Side-chain swaps in an antibody Fv modelled against Trichuris acyl carrier protein

The antibody covered a largely helical surface of acyl carrier protein from the whipworm Trichuris, where exposed leucines lay among charged and polar side chains.

Target sequence: MPKAGRVFFGHKPPYTMKTVRDRVLLVLQLYDKINPDKLTLSSHFTNDLGLDSLDQVEVIMAMEEEFGFEIPPADGELLMTPGDIVKYVCRKEDVYE

Starting Fv: VH: DVQLQESGPSLVKPSQTLSLTCSVTGDSIGRNFWSWIRKFPGNRLEYMGYVSYSGSAVYNPSLKSRISITRDTSKNQYYLDLNSVTTEDTATYYCANVLDQYWGQGTLVTVSA VL: DIVLTQSPATLSVTPGNSVSLSCRASQSVDSFLHWYQQKSHESPRLLIKFADELDSGIPSRFSGSGSGTDFTLSINSVETEDFGMYFCQQARNRPFTFGGGTKLEIK

Predicted complex (target, then binder):
Amino acid sequence: MPKAGRVFFGHKPPYTMKTVRDRVLLVLQLYDKINPDKLTLSSHFTNDLGLDSLDQVEVIMAMEEEFGFEIPPADGELLMTPGDIVKYVCRKEDVYE
Amino acid sequence: DVQLQESGPSLVKPSQTLSLTCSVTGDSIGRNFWSWIRKFPGNRLEYMGYVSYSGSAVYNPSLKSRISITRDTSKNQYYLDLNSVTTEDTATYYCANVLDQYWGQGTLVTVSA
Amino acid sequence: DIVLTQSPATLSVTPGNSVSLSCRASQSVDSFLHWYQQKSHESPRLLIKFADELDSGIPSRFSGSGSGTDFTLSINSVETEDFGMYFCQQARNRPFTFGGGTKLEIK
């Protein structure tokens, strides 16, 4: 649910791979520890972006809020790059191209 | 729906601290990013900074030594403090969700001797 | 800081005609470009996010296009309620910045 989550009147366009990617990257760019110049879909959260485990939990929580669904901890542990999150969200939202 | 409302003084003297409150209803400030944006006379907008759901703030470097954005999740409010103001800080101040979904009505603050 | 240059500064149009507003960035912002409308005595209203995604509740006569450095907001068949200021904003890099605005006014 992109807008505060609870009211959904069907005027919203469906997700595409571009809109999911752009939203994932935007949320990550808001994080002050992340240098946007180093941020790519393949950037590793710990190795390339310098996030610790608490930071990664906060990232996952922000993604849950942005997309309006829960990410179980077991799934969240496997999301190591922005590209992993994009793939996960696209699968959950049935977005294939 | 989410509603944001700015409150605070409309007149501040030079060298004082400008302090504003944003009250949020319809969402929790503990789960999003919340910003302050100002509009100068002449229609120039400036993104001042924002606070994350963890309480960390990110500031426009042009304001970094003078700005503080804090929050109180128990009151569902967040705050702007801008120190050492001059007449150049006269502007309409808006609080807004960082993802640009909702804006407050804005409050004009005049800095004048 | 990324500078956004909007043109024209003022655009006079007769209702029913179509217009295009330009926003140019000093460096690539990819698709992280949003458009706002602000009418007199109102707060800004989000129209377009991520260059081309129409926000919920915004009339379909509004559309956005572009990526990188050159962006366009288009309004087909301008209505009287559309007159006001239009701003672009980039969200690619901090600090986020706004364009100087285009005033859309009745001819």
């Amino acid at each position: 649910m992109p807008k505060a989550g609870r009211v959904f009147f069907g005027h919203k366009p469906p997700y595409t791979m571009k809109t999911v990617r752009d939203r994932v990257l935007l949320v990550l760019q808001l994080y002050d520890k992340i240098n946007p110049d180093k941020l790519t879909l393949s950037s590793h959260f710990t190795n390339d972006l310098g996030l610790d485990s608490l930071d990664q939990v906060e990232v996952i929580m922000a993604m849950e809020e942005e997309f309006g669904f829960e990410i179980p901890p077991a799934d969240g542990e496997l999301l190591m790059t922005p590209g992993d999150i994009v793939k996960y969200v696209c699968r959950k939202e049935d977005v294939y191209e | 729906d989410v509603q944001l409302q700015e409150s605070g003084p409309s007149l501040v003297k030079p060298s004082q601290t400008l302090s504003l409150t944003c009250s949020v209803t319809g969402d929790s400030i503990g789960r999003n990013f919340w910003s302050w944006i100002r509009k100068f006379p002449g229609n120039r907008l400036e993104y001042m900074g924002y606070v994350s759901y963890s309480g960390s703030a990110v500031y426009n470097p042009s304001l970094k030594s003078r700005i503080s954005i804090t929050r109180d999740t128990s009151k569902n409010q967040y705050y702007l403090d801008l120190n050492s103001v001059t007449t150049e800080d006269t502007a309409t101040y808006y609080c807004a969700n960082v993802l640009d979904q909702y804006w407050g009505q804005g409050t004009l603050v005049t800095v004048s001797a | 800081d990324i500078v956004l240059t909007q043109s024209p500064a003022t655009l006079s149009v007769t209702p029913g005609n179509s217009v295009s507003l330009s926003c140019r960035a000093s460096q690539s912002v990819d698709s992280f470009l949003h458009w706002y409308q602000q009418k007199s005595h109102e707060s800004p209203r989000l129209l377009i996010k991520f260059a081309d995604e129409l926000d919920s509740g915004i009339p379909s006569r509004f559309s956005g296009s572009g990526s990188g450095t050159d962006f366009t907001l288009s309004i087909n068949s301008v209505e009287t309620e559309d007159f006001g200021m239009y701003f672009c904003q980039q969200a690619r890099n901090r600090p986020f910045t706004f364009g100087g605005g285009t005033k859309l006014e009745i001819k």

The site included the target helix carrying D22, L26 and L30, the loop after it, and an acidic helix around E58 and E65. Numbering is sequential along each chain and follows no antibody convention. All structures were computed, and the effect of each swap was inferred from prediction rather than measured. Each variant was built on and compared with the template, the best design up to that point.

Variant 1. Heavy-chain S54T + light-chain F96M was predicted to improve binding. In CDR-H2, serine had only grazed target E58, whereas threonine rested against it, possibly helped by its extra methyl group. In CDR-L3, methionine kept the phenylalanine's hydrophobic contact with target L30, and light-chain N93 gained a hydrogen bond to target D37. Both swaps entered the template, their separate contributions unknown.

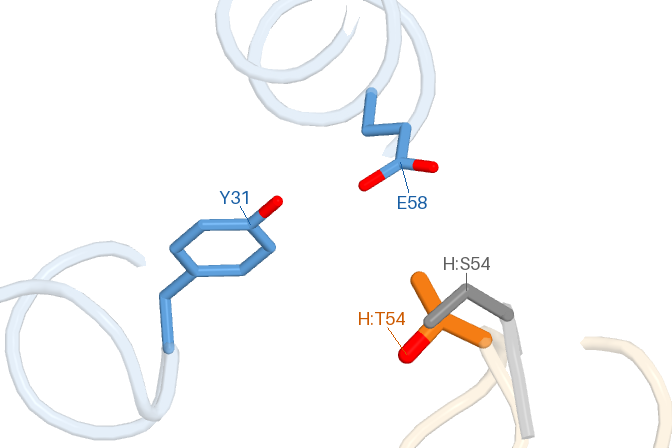
Heavy-chain S54T beside target Y31 and E58, with the old side chain gray, the new one orange and target residues blue. Here and below, any dashes link polar atoms that lie close in one sampled model; a bond that most other predictions lack is treated as absent in the text.

Variant 2. With light-chain F32D + K49R, computed binding went down. The CDR-L1 phenylalanine had covered target D22, L25 and L26. Aspartate traded this for a hydrogen bond to target Q29, and light-chain S31 lost its bond to target D22. The framework arginine remained near the equally positive target R23. Replacing hydrophobic cover with a charge was a plausible cost, and the template was kept.

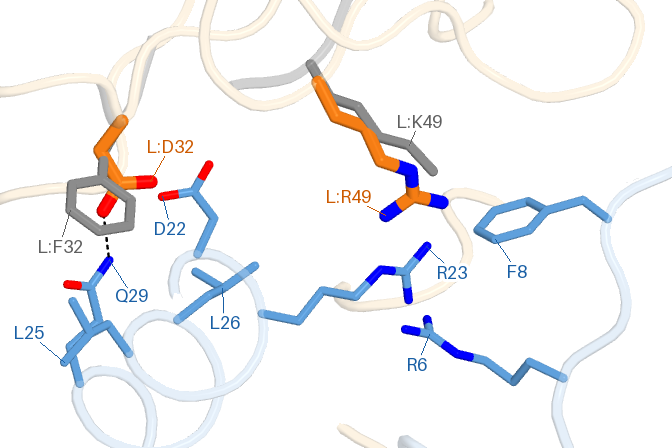
Light-chain F32D + K49R with target D22, R23, L25, L26 and Q29.

Variant 3. Heavy-chain S56P + light-chain F32W was predicted to impair binding. Proline removed a CDR-H2 hydrogen bond to target D32. The bulkier tryptophan still met target L25 and L26, but touched Q29 in place of D22. The antibody also moved, losing the hydrogen bonds from heavy-chain Y53 and light-chain S31. Either swap could have been responsible, and neither was retained.

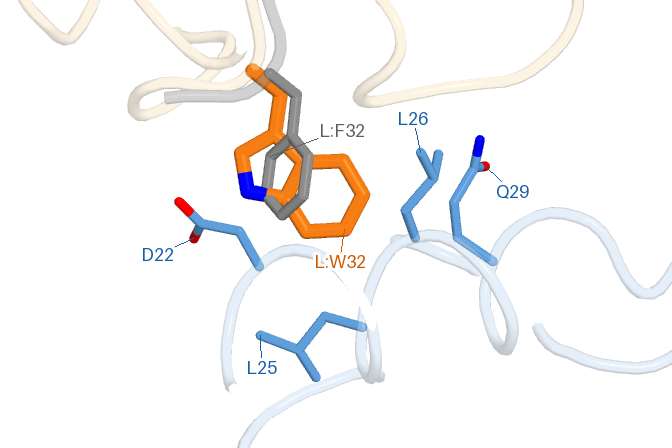
Light-chain F32W with target D22, L25, L26 and Q29.

Variant 4. Light-chain F50I + A91T left computed binding about the same. In CDR-L2, isoleucine covered target D22, R23 and L26 as phenylalanine had. Backbone hydrogen bonds from positions 50 and 91 to target K18 and Q29, respectively, disappeared, while light-chain R92 gained a salt bridge to target D37. Gains and losses may have cancelled, and the template stood.

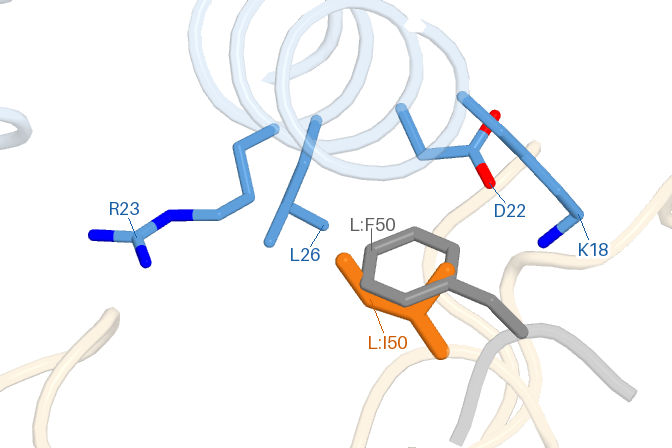
Light-chain F50I with target K18, D22, R23 and L26.

Variant 5. Computed binding went up with heavy-chain N32S + Y53L. Position 32, in CDR-H1, made no lasting target contact in either form. In CDR-H2, tyrosine had lain against target E58 and A62 and hydrogen-bonded to the E58 backbone, whereas leucine kept only the nonpolar contact with A62. These contacts did not explain the gain. The pair was carried forward.

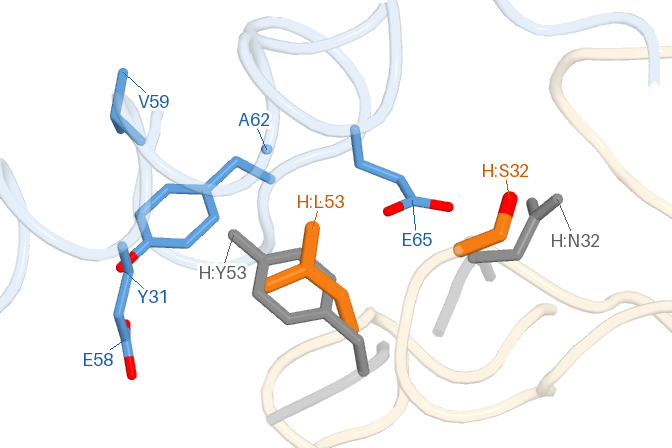
Heavy-chain Y53L + N32S with target Y31, E58, A62 and E65.

Variant 6. Light-chain F32Y + N93D was predicted to impair binding severely. Tyrosine stayed against target D22 and L25 but lost L26 and Q29. In CDR-L3, aspartate gave up the asparagine's hydrogen bond to target D37, an acid that might have repelled it. Hydrogen bonds from light-chain S31 and R92 were also lost, and the variant was dropped.

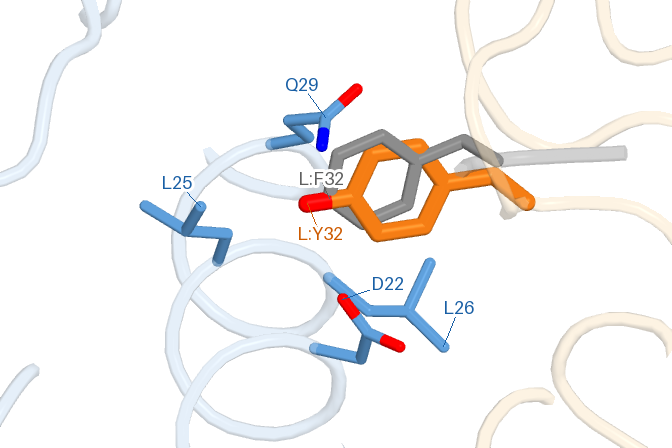
Light-chain F32Y with target D22, L25, L26 and Q29.

Variant 7. For heavy-chain Y50F + light-chain N93T, computed binding fell sharply. In CDR-H2, phenylalanine still touched target L30 but lacked the hydroxyl that had bonded to its backbone. Threonine exchanged the hydrogen bond to target D37 for contact with target P36. Either polar loss could have mattered, and the template was unchanged.

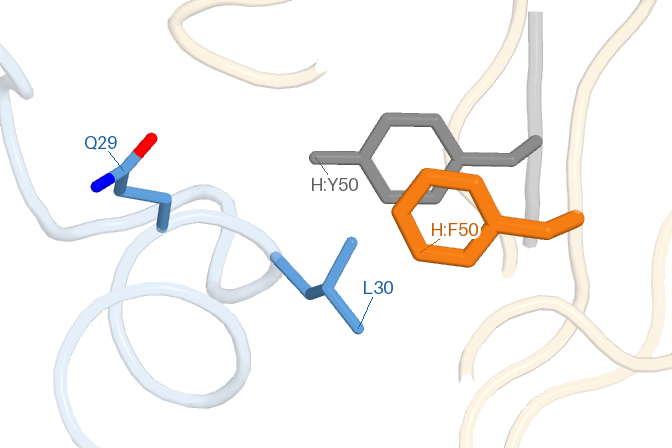
Heavy-chain Y50F with target Q29 and L30.

Variant 8. Light-chain R92K + P95S was predicted to improve binding. In CDR-L3, lysine lost the arginine's hydrogen bond to the backbone of target P36, and position 95 had no persistent contact before or after. The antibody settled differently: heavy-chain R31 gained target M61 and a salt bridge to E64, heavy-chain L53 reached target Y31, and light-chain F32 loosened its hold. The benefit may therefore have been indirect, perhaps through altered loop shape. This variant became the template.

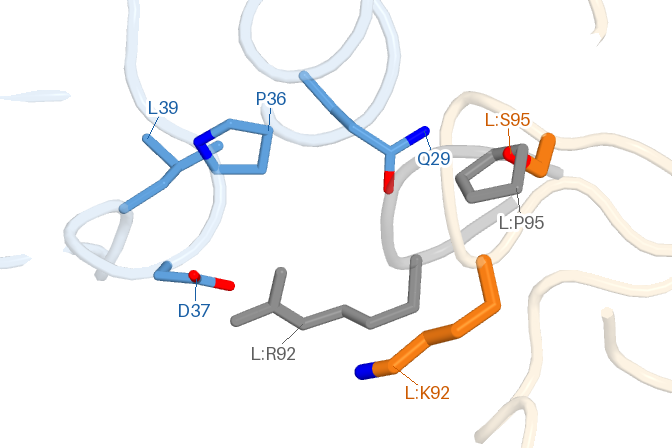
Light-chain R92K + P95S with target Q29, P36 and D37.

Variant 9. Heavy-chain Y50Q + light-chain S56D lowered computed binding greatly. Glutamine lost the hydrogen bond to target L30 and hardly reached its side chain, while heavy-chain S52 and T54 lost contact with target D32 and K33. Light-chain position 56 only brushed the target in either form, making the missing tyrosine the likelier cause. Both swaps were discarded.

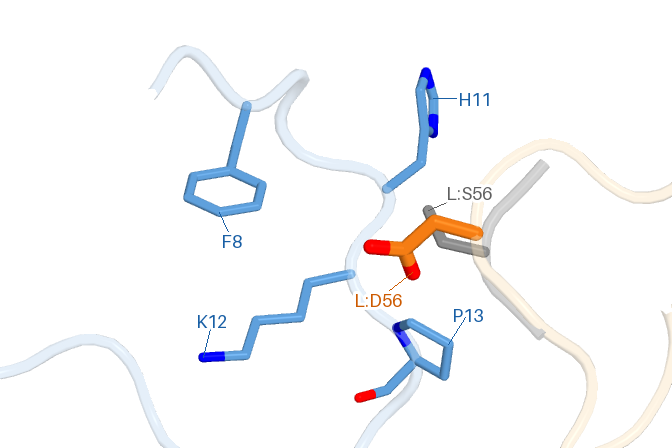
Light-chain S56D near target H11, K12 and P13.

Variant 10. Light-chain A91H + R94M was predicted to impair binding. Histidine kept the backbone bond to target Q29 and added contact with target L26. The CDR-L3 arginine had hydrogen-bonded to the backbone of target Q29, Y31 and I34 and leaned on P36, all of which methionine lost. Arginine's hydrogen-bond donors probably suited these exposed carbonyls, and the template was retained.

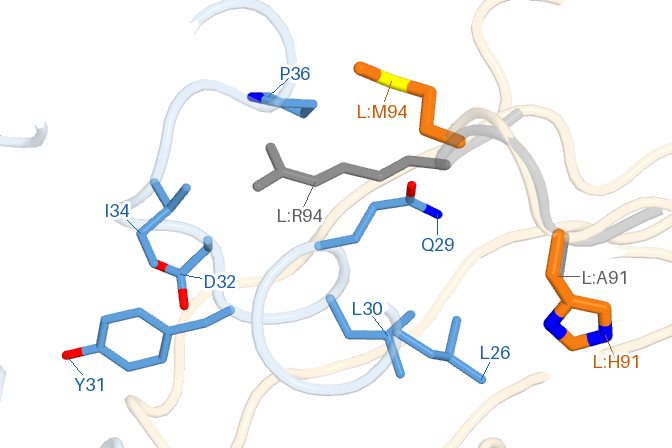
Light-chain R94M + A91H with target L26, Q29, Y31, I34 and P36.

Variant 11. Heavy-chain V98T + light-chain N93H made little difference to computed binding. In CDR-H3, threonine preserved the contact that the similarly shaped valine had made with target L30. Light-chain position 93 no longer bonded to target D37 in this template, and both side chains merely skimmed target Q29. Neither swap was adopted.

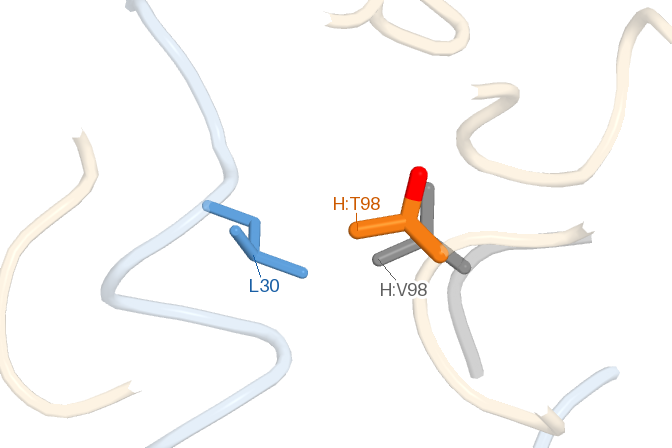
Heavy-chain V98T with target L30.

Variant 12. Computed binding went down with light-chain S31G + F32I. Glycine removed the serine hydroxyl that had bonded to target D22. Phenylalanine had by now only lightly touched target D22, L25 and L26, and isoleucine retained just a faint contact with L26. CDR-L1 was thus left nearly detached, a possible reason for the decline, and the template stayed.

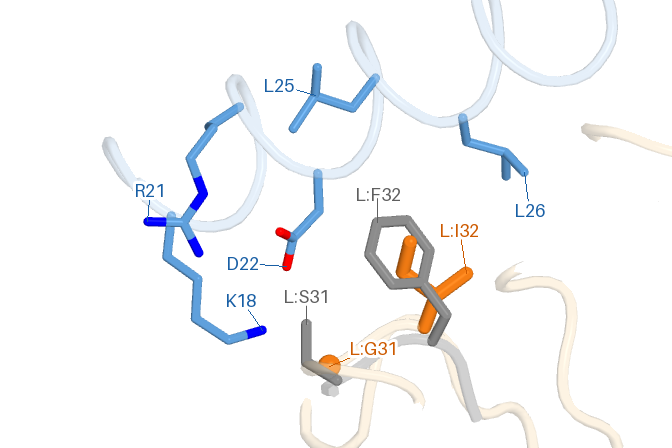
Light-chain S31G + F32I with target D22, L25 and L26.

Variant 13. Light-chain F32M + D52S was predicted to leave binding essentially unchanged. Flexible methionine lay more closely against target D22 and L26, but the CDR-L2 salt bridge to target K18 was lost. The bond from light-chain S31 to target D22 also vanished, so its loss did not always bring a predicted decline. Closer packing may have compensated, and the template was not replaced.

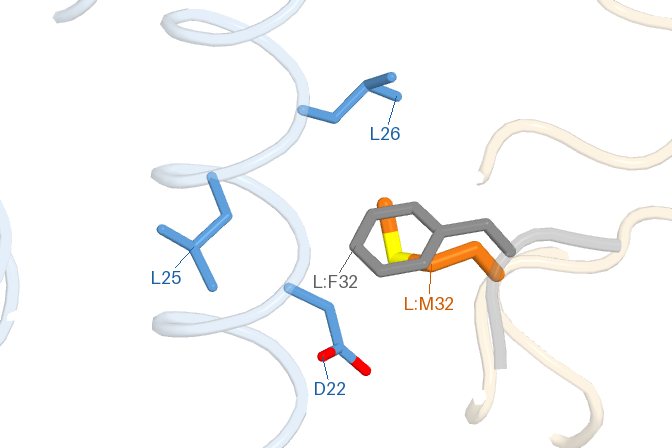
Light-chain F32M with target D22, L25 and L26.

Variant 14. Heavy-chain L53Y + D100G was predicted to impair binding markedly. The restored tyrosine hydrogen-bonded to target E58 and touched R6, but lost the leucine's contacts with target Y31 and A62. Glycine removed a CDR-H3 charge near the acidic target E66. Despite this apparent relief, the antibody moved to engage the target's N-terminal segment, and heavy-chain R31 lost target M61 and E64. The rearrangement could not be assigned to either swap, and both were rejected.

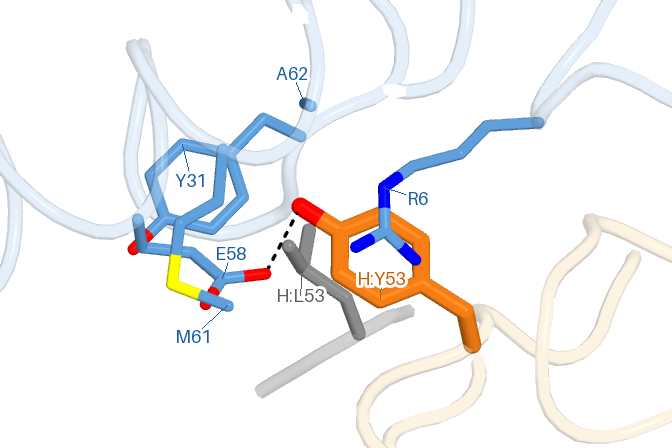
Heavy-chain L53Y with target R6, Y31, E58 and A62.

Variant 15. Heavy-chain G30A + Y50L produced a large drop in computed binding. In CDR-H1, alanine lost only a marginal contact with target M61. Leucine scarcely touched target L30 and could not hydrogen-bond to it. Every replacement of heavy-chain Y50 had now lost that bond and fared much worse, suggesting that it mattered, although each came with another swap. The template was kept.

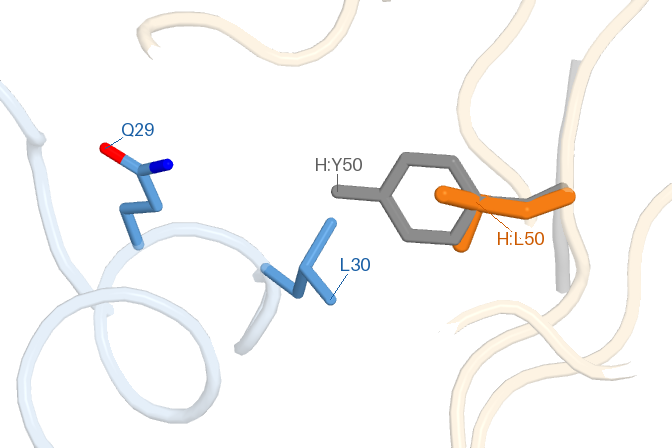
Heavy-chain Y50L with target Q29 and L30.

Variant 16. With heavy-chain D27T + F33V, computed binding went down steeply. In CDR-H1, threonine replaced a likely repulsion from target E65 with a hydrogen bond. Valine, however, hardly reached target L30 and lost Y31, both of which phenylalanine had covered. The missing ring probably outweighed the polar gain, and the pair was set aside.

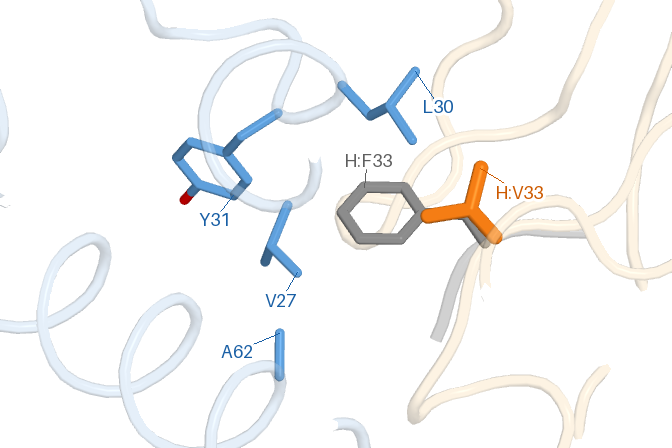
Heavy-chain F33V with target V27, L30, Y31 and A62.

Variant 17. Heavy-chain F33W + L53E was predicted to impair binding heavily. The template residues had together covered target L30, Y31, E58 and A62, but the variant could not be placed reliably, so its contacts were unknown. Tryptophan may have been too large, or glutamate repelled by the acidic helix. Neither swap was kept.

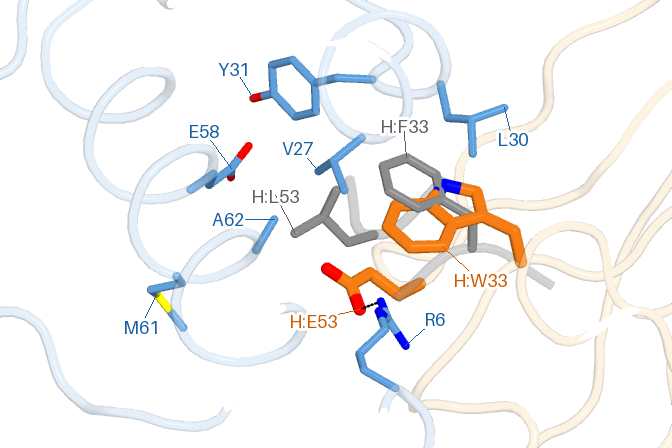
Heavy-chain F33W + L53E with target L30, Y31, E58 and A62.

The best design overall was variant 8, which carried heavy-chain N32S + Y53L + S54T and light-chain R92K + P95S + F96M. Its interface was modelled with confidence, and its predicted binding was far better than that of the starting Fv.

Final Fv: VH: DVQLQESGPSLVKPSQTLSLTCSVTGDSIGRSFWSWIRKFPGNRLEYMGYVSLTGSAVYNPSLKSRISITRDTSKNQYYLDLNSVTTEDTATYYCANVLDQYWGQGTLVTVSA VL: DIVLTQSPATLSVTPGNSVSLSCRASQSVDSFLHWYQQKSHESPRLLIKFADELDSGIPSRFSGSGSGTDFTLSINSVETEDFGMYFCQQAKNRSMTFGGGTKLEIK

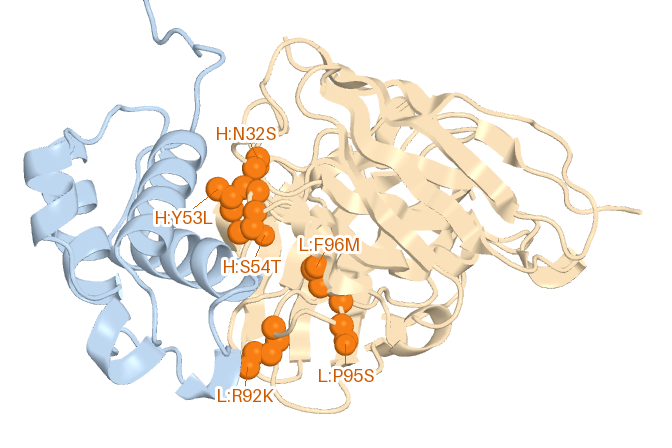
The final complex, with the target pale blue, the antibody pale orange and side chains that differ from the start as orange spheres.

Although no swap was tested alone, the predictions favored a hydrophobic core over target L26 and L30, formed by heavy-chain F33, Y50, V98 and L99 and light-chain F50. They favored phenylalanine at heavy-chain 33, tyrosine with its hydroxyl at heavy-chain 50, and arginine at light-chain 94 to bond with the target backbone. Leucine and threonine at heavy-chain 53 and 54 suited the surface around target Y31, while light-chain 32 fared best with phenylalanine or methionine. Complementary charges lined the rim, with heavy-chain R31 facing target E64 and E65, and light-chain D52 and E53 facing target K18 and R23.

The predictions argued against shrinking the aromatic side chains around target L30, removing hydrogen bonds to the target backbone from heavy-chain Y50 or light-chain R94, and placing new acids beside acidic target residues. Relieving a charge conflict at the rim did not rescue variants that also disturbed nonpolar contacts.